Substitutions in a minibinder against a fungal DRBM domain-containing protein

The starting design was an 83-residue helical minibinder that rested its first and fourth helices against the beta strands of its target, a DRBM domain-containing protein from Tulasnella sp. JGI-2019a.

Target sequence: MSQDLIKRYAVTLNNHKQKGRVDFTTVQVPDGLRHKESWTVTIKFTYARNADNEEVAPFFEVGHGATKGKALTAASFLALRTLGYIPPNTHEPESEGEIS

Starting design: MSEDVRDLLRFLVEIAMKSVSSNEDKRRVKRLLEKVIEGEDEEAIEKFYNILSRLKDEAEREGRPEQIIKAYRLLLIMVRSMM

Modelled complex:
Amino acid sequence: MSQDLIKRYAVTLNNHKQKGRVDFTTVQVPDGLRHKESWTVTIKFTYARNADNEEVAPFFEVGHGATKGKALTAASFLALRTLGYIPPNTHEPESEGEIS
Amino acid sequence: MSEDVRDLLRFLVEIAMKSVSSNEDKRRVKRLLEKVIEGEDEEAIEKFYNILSRLKDEAEREGRPEQIIKAYRLLLIMVRSMM
Repeated sequence: MSQDLIKRYAVTLNNHKQKGRVDFTTVQVPDGLRHKESWTVTIKFTYARNADNEEVAPFFEVGHGATKGKALTAASFLALRTLGYIPPNTHEPESEGEIS
Repeated sequence: MSEDVRDLLRFLVEIAMKSVSSNEDKRRVKRLLEKVIEGEDEEAIEKFYNILSRLKDEAEREGRPEQIIKAYRLLLIMVRSMM
């Protein structure tokens, strides 16, 4: 059940793609740092409309996580917040807090 | 290297080059990018990393937009993973 909440941002972003509001590809990039295995997912937007229905310049978001799914969810969250589809003060999912 | 990774590298370099005023640096970066994408030359990968690192430092010093700085950071992560 709680895993469904984690996947919500990626599903939401795909829904916007299906509706023609965004166009993107995802790229899984291994973390090249020598500290720990982790996943980096980059979402590249070649077309996007923000929540005000304004076209924005091409951009990308990067999500990190211990799994590909968490990294994708983190990147999707950042994209939705940047485009204004979720409130600007919404905190990132779990992976954001590596240091408190 | 997958075609999606090649496309991402090209996309990020286009963003990064917005901070570069030197046509010589732009040409050098684009030439090195082609070699890195082809996977032919580990020396090219190292040179690509080094020039991107210098250009990132310059962009940061000049206070360039965060999207440009973020593009350099991701480029360096990706290139380091190839070394």

On helix 1, binder L8 lay against target V27, T42 and K44, and binder F11 against target K44, P58, F59 and F60. Binder L12, I15, Q67, K70, A71 and L74 gathered around target F60, with L74 also reaching target T42 and K70 forming a salt bridge to target E61. All structures and outcomes here were computed, and none was tested by experiment. Each variant was compared with the parent sequence, the best design up to that point.

The substitutions D to I at position 4 and L to N at position 8 were predicted to destabilize the complex severely. The variant could not be placed reliably on the target. Binder D4 had only grazed target T26 and V27, whereas L8 was well seated, so a polar amide there was the likelier cause, though the changes were not separated.

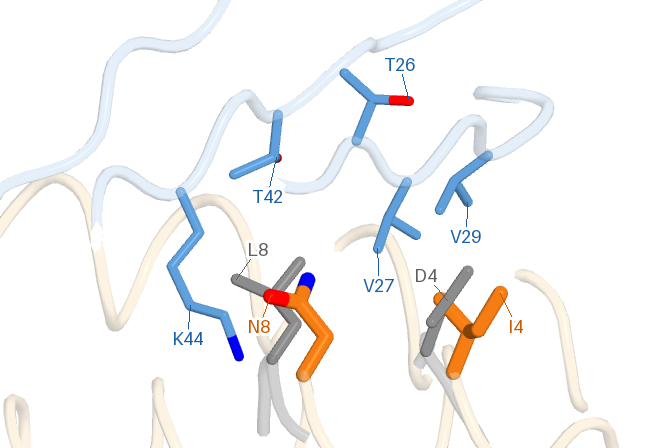
L8N and D4I near target T26, V27, T42 and K44, with old side chains in gray, new ones in orange and target residues in blue. Only one of the repeated predictions is pictured each time, with dashes for its possible hydrogen bonds; the text follows the consensus of the predictions, so the two can differ.

With F to H at position 11 and M to Q at position 78, the modelled interface deteriorated. Binder H11 kept target K44 but lost P58, F59 and F60, and binder A71 also left F60. Q78, on helix 4, drew closer to target V29. The smaller, more polar histidine probably covered the hydrophobic patch less well than phenylalanine.

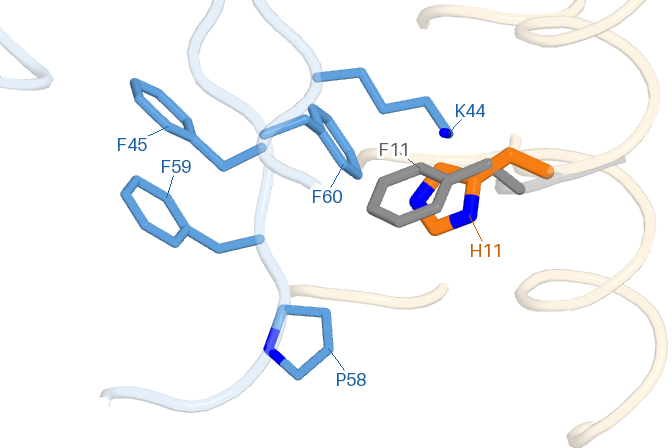
F11H beside target K44, P58, F59 and F60.

R to E at position 27 left predicted affinity essentially unchanged. Neither side chain at this helix 2 position kept contact with the target, which may explain why a charge reversal passed unnoticed. The parent sequence was retained.

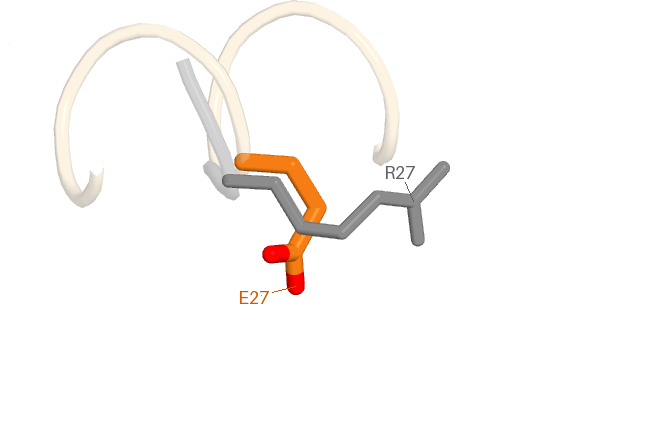
R27E, with no target residue close enough to draw.

A variant combining D to F at position 4, F to I at position 11 and Q to V at position 67 was far inferior by the score. It had no dependable binding pose. Isoleucine lacks the flat ring that binder F11 laid across target P58 to F60, a plausible cause, although the other substitutions could have contributed.

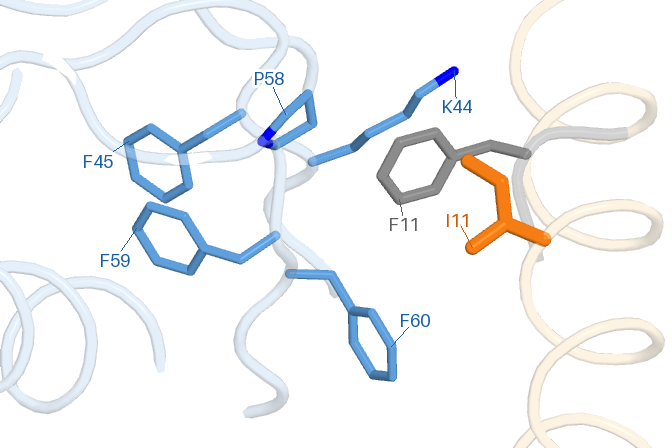
F11I beside target K44, P58, F59 and F60.

Predicted affinity increased with V to E at position 5 and K to R at position 30. Binder E5 brushed target V27 and Q28, where valine had brushed only V27, and position 30 on helix 2 stayed clear of the target. These faint contacts did not explain the gain. Both substitutions entered the parent sequence.

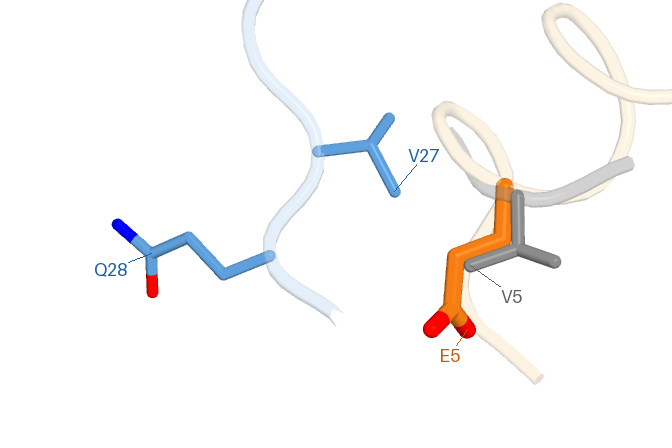
V5E near target V27 and Q28.

L to M at position 12, I to V at position 15 and K to W at position 70 made the modelled interface deteriorate sharply. No convincing pose remained. All three original residues had touched target F60, and binder K70 had added a hydrogen bond to its backbone and the salt bridge to E61. Bulky, uncharged tryptophan may have fitted poorly, but the whole cluster changed at once.

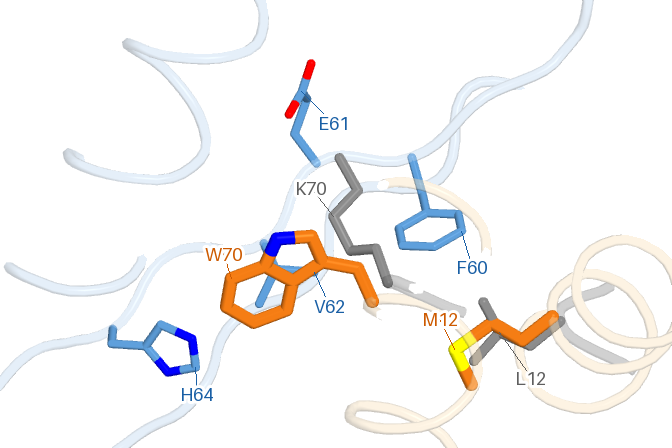
K70W and L12M near target F60, E61, V62 and H64.

The variant with D to E at position 4 was predicted to bind more weakly. Binder D4 had skimmed target T25, T26 and V27, and E4 no longer reached T25. Since the charge was the same, the shorter side chain may simply have suited the start of helix 1 better.

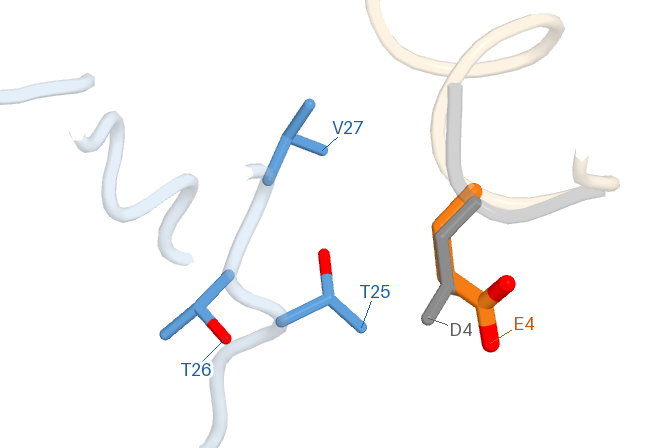
D4E near target T25, T26 and V27.

Pairing D to E at position 4 with L to Y at position 12 decreased predicted affinity steeply. The binder lost any well-defined placement. Because E4 alone had been less damaging, the extra loss pointed to Y12, whose large ring probably crowded the space where leucine had met target F60.

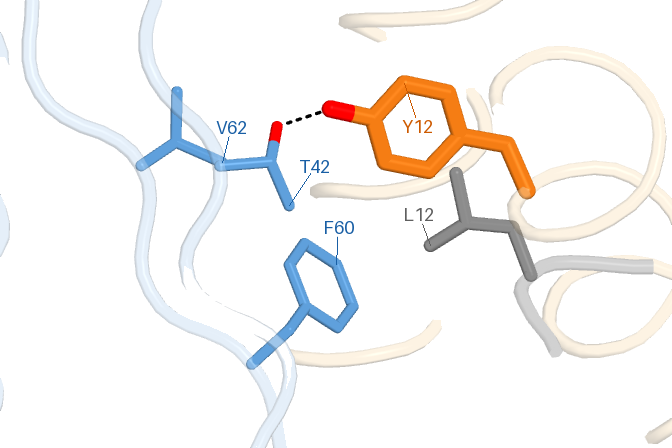
L12Y near target T42, F60 and V62.

I to K at position 77 was inferior by the score. Binder I77, on helix 4, had lightly touched target V29, D31 and T40, while lysine made a salt bridge to D31 and a hydrogen bond to T40. New polar bonds were not enough, perhaps because they had to compete with water and replaced a nonpolar contact with V29.

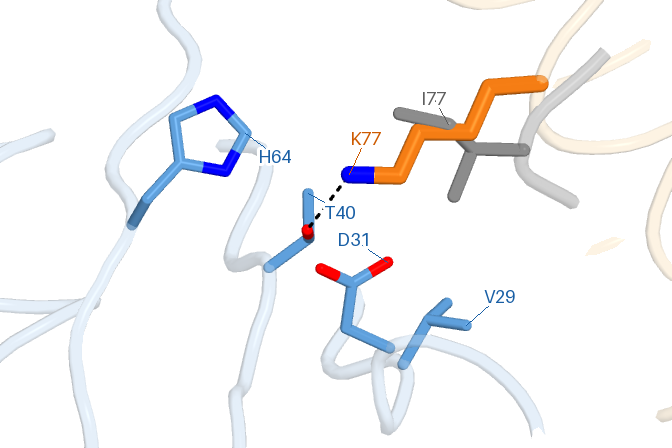
I77K near target V29, D31 and T40.

L to S at position 8 was predicted to destabilize the complex greatly. This single change left no trustworthy pose. Serine is too small and polar to cover target V27, T42 and the aliphatic stem of K44 as leucine had, which suggested that binder L8 was a hydrophobic anchor.

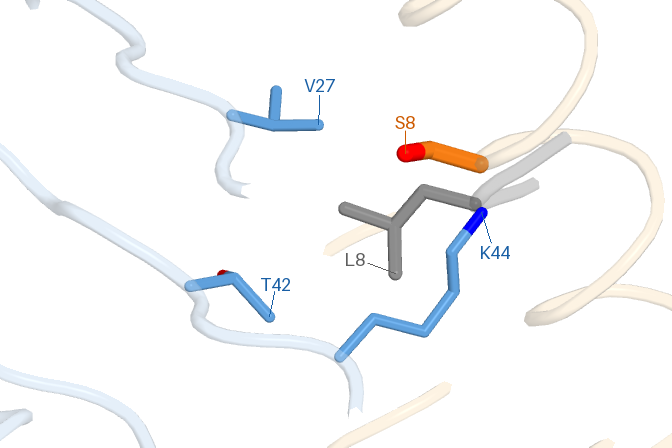
L8S beside target V27, T42 and K44.

Q to Y at position 67, A to V at position 71 and S to Q at position 81 were together about equal to the parent sequence by the score. Binder Q81 settled against target V29 and P30 and hydrogen-bonded to the P30 backbone, V71 kept target F60, and binder D4, E5 and I77 made firmer contact. However, Y67 left F60 and the salt bridge from binder K70 disappeared. Gains and losses may have cancelled, and none of the substitutions was kept.

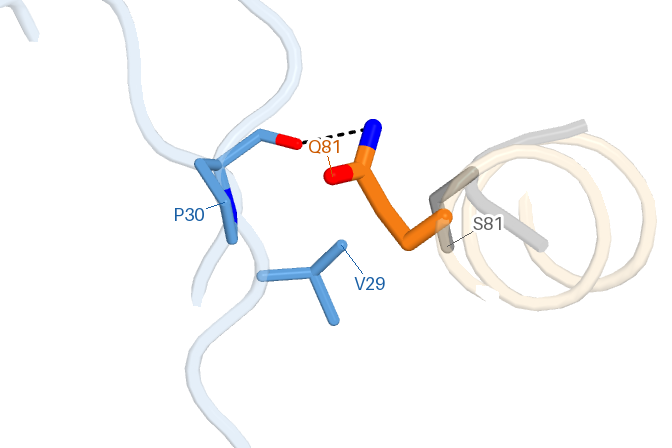
S81Q beside target V29 and P30.

Predicted affinity decreased with E to R at position 5 and L to M at position 12. Binder R5 stayed in loose contact with target V27 and Q28 and now grazed V29, M12 still met target F60, and D4 moved onto target T25. The contacts offered no clear reason for the decline.

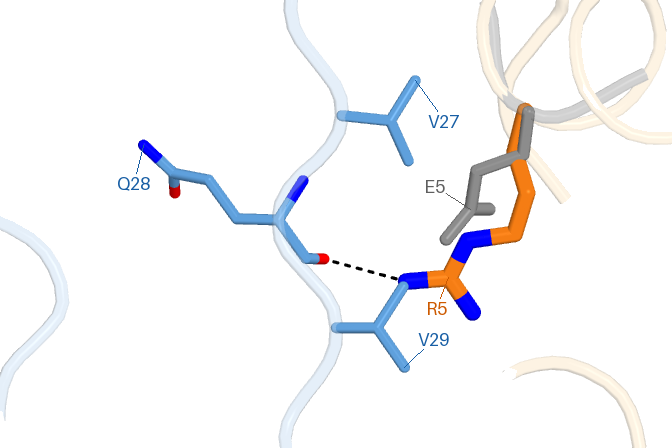
E5R near target V27, Q28 and V29.

V to A at position 79 was predicted to stabilize the complex. Neither residue at this helix 4 position engaged the target, but binder D4 and E5 settled onto target T25 and V27, while A71 slipped off F60. The effect was presumably indirect, perhaps through how the helices sat together. A79 was carried forward.

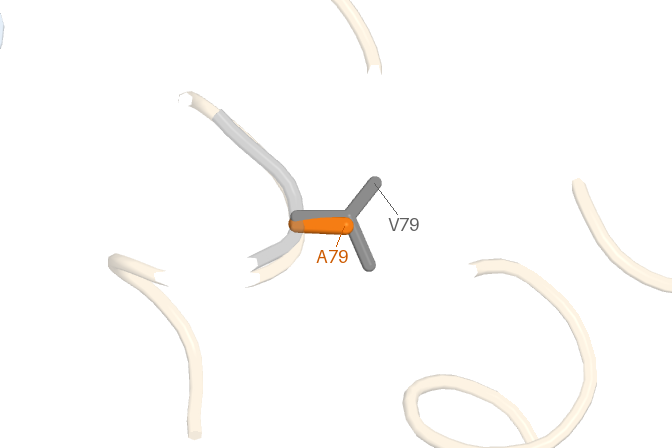
V79A, with no target residue close enough to draw.

With L to A at position 8, R to T at position 73 and I to P at position 77, the variant was predicted to bind far more weakly. Its position on the target was unresolved. Binder R73 had made no lasting contact, but alanine cut back the L8 anchor, and proline both removed the side chain resting on target V29 and risked distorting helix 4. Either could have sufficed.

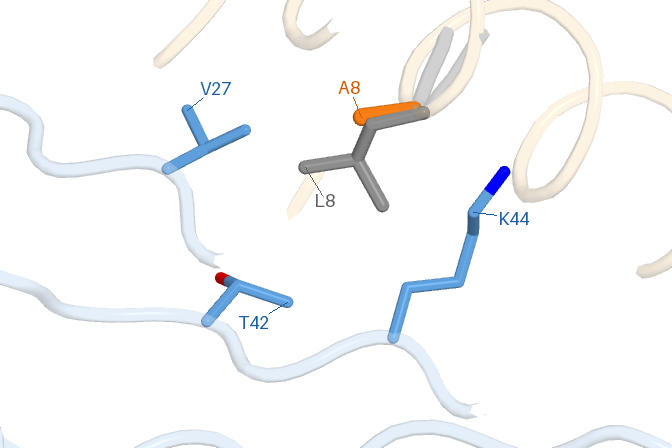
L8A near target V27, T42 and K44, with the variant laid onto the earlier design's pose.

The modelled interface deteriorated with I to V at position 77. Binder I77 had by now been resting on target V29, and the shorter valine lost that contact, although binder A71 returned to F60. Together with the lysine result, this suggested that the site needed both nonpolar character and reach.

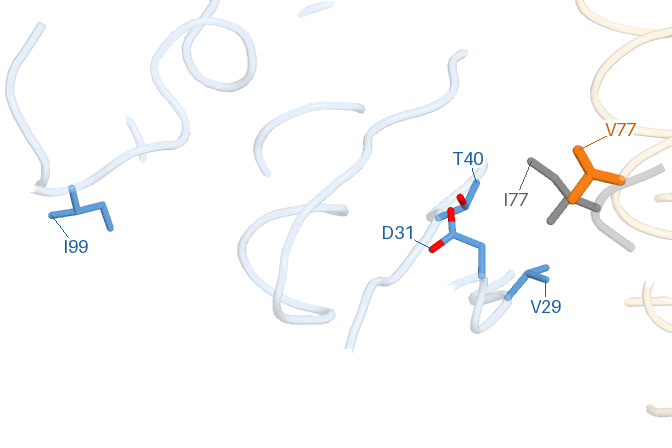
I77V near target V29, D31 and T40.

Q to K at position 67 was superior by the score. Old and new side chains alike only skimmed target F60, so direct contacts did not account for the gain. A positive charge in the vicinity of target E61 might have helped. K67 joined the parent sequence.

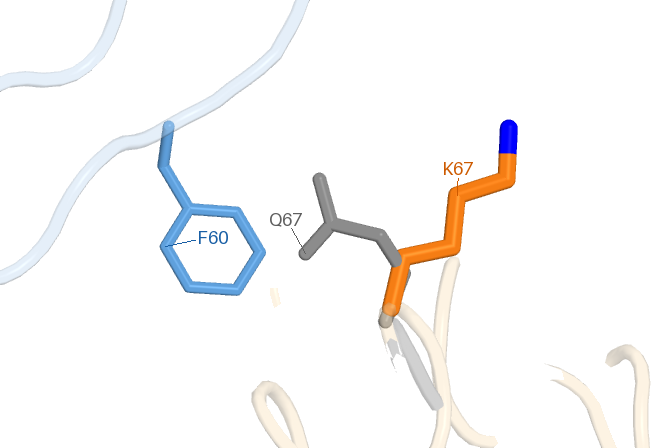
Q67K near target F60.

The combination of K to R at position 47, R to N at position 64 and L to V at position 74 was predicted to bind more tightly. Binder positions 47, on helix 3, and 64, in a loop, remained off the interface. V74 exchanged target T42 and F60 for V62, and binder I77 gained target T40. The smaller residue may have let helix 4 sit more snugly, but its share was not isolated. All three were adopted.

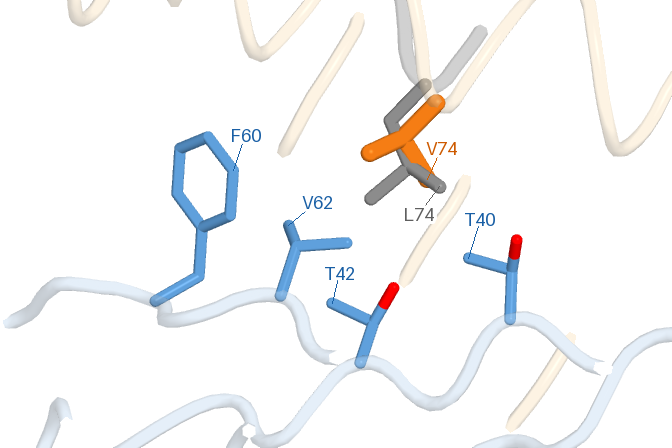
L74V among target T40, T42, F60 and V62.

L to V at position 12, I to N at position 15 and K to Q at position 70 made no appreciable difference to predicted affinity. Binder V12 lost target F60, N15 kept it, and Q70 held F60 and V62 but gave up the salt bridge. Binder K67 took over, pairing with target E61 and hydrogen-bonding to the F60 backbone, which may have compensated. The parent sequence stood.

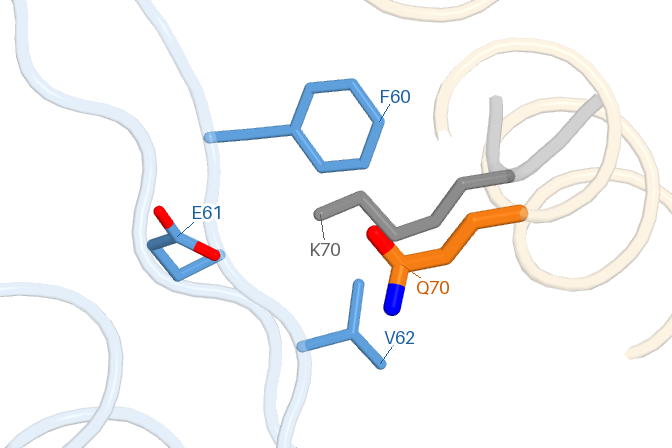
K70Q near target F60, E61 and V62.

The best design overall therefore carried E5, R30, R47, N64, K67, V74 and A79. It was far superior to the starting design by the score, and its interface was predicted with confidence.

Final design: MSEDERDLLRFLVEIAMKSVSSNEDKRRVRRLLEKVIEGEDEEAIERFYNILSRLKDEAEREGNPEKIIKAYRVLLIMARSMM

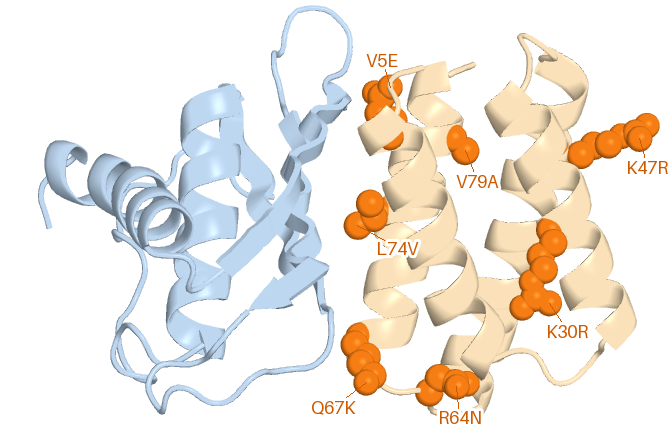
The final complex, with the target in pale blue, the binder in pale orange and side chains that differ from the start as orange spheres.

For this target, the predictions favored nonpolar coverage of the exposed strands. Binder position 8 was best left as leucine over target V27, T42 and K44, and position 11 as phenylalanine over K44 and P58 to F60. Binder L12, I15 and A71 completed the surroundings of target F60, with some tolerance for change. On helix 4, the favored arrangement had V74 against target V62, I77 against V29 and T40, and lysines at 67 and 70, either of which could pair with E61. At the edge, binder D4 and E5 lay on target T25 and V27, and a small alanine was preferred at position 79, off the interface. The predictions argued against small or polar residues at position 8, a bulky ring at 12, glutamate at 4, and a shorter or charged side chain at 77, even one that made new polar bonds.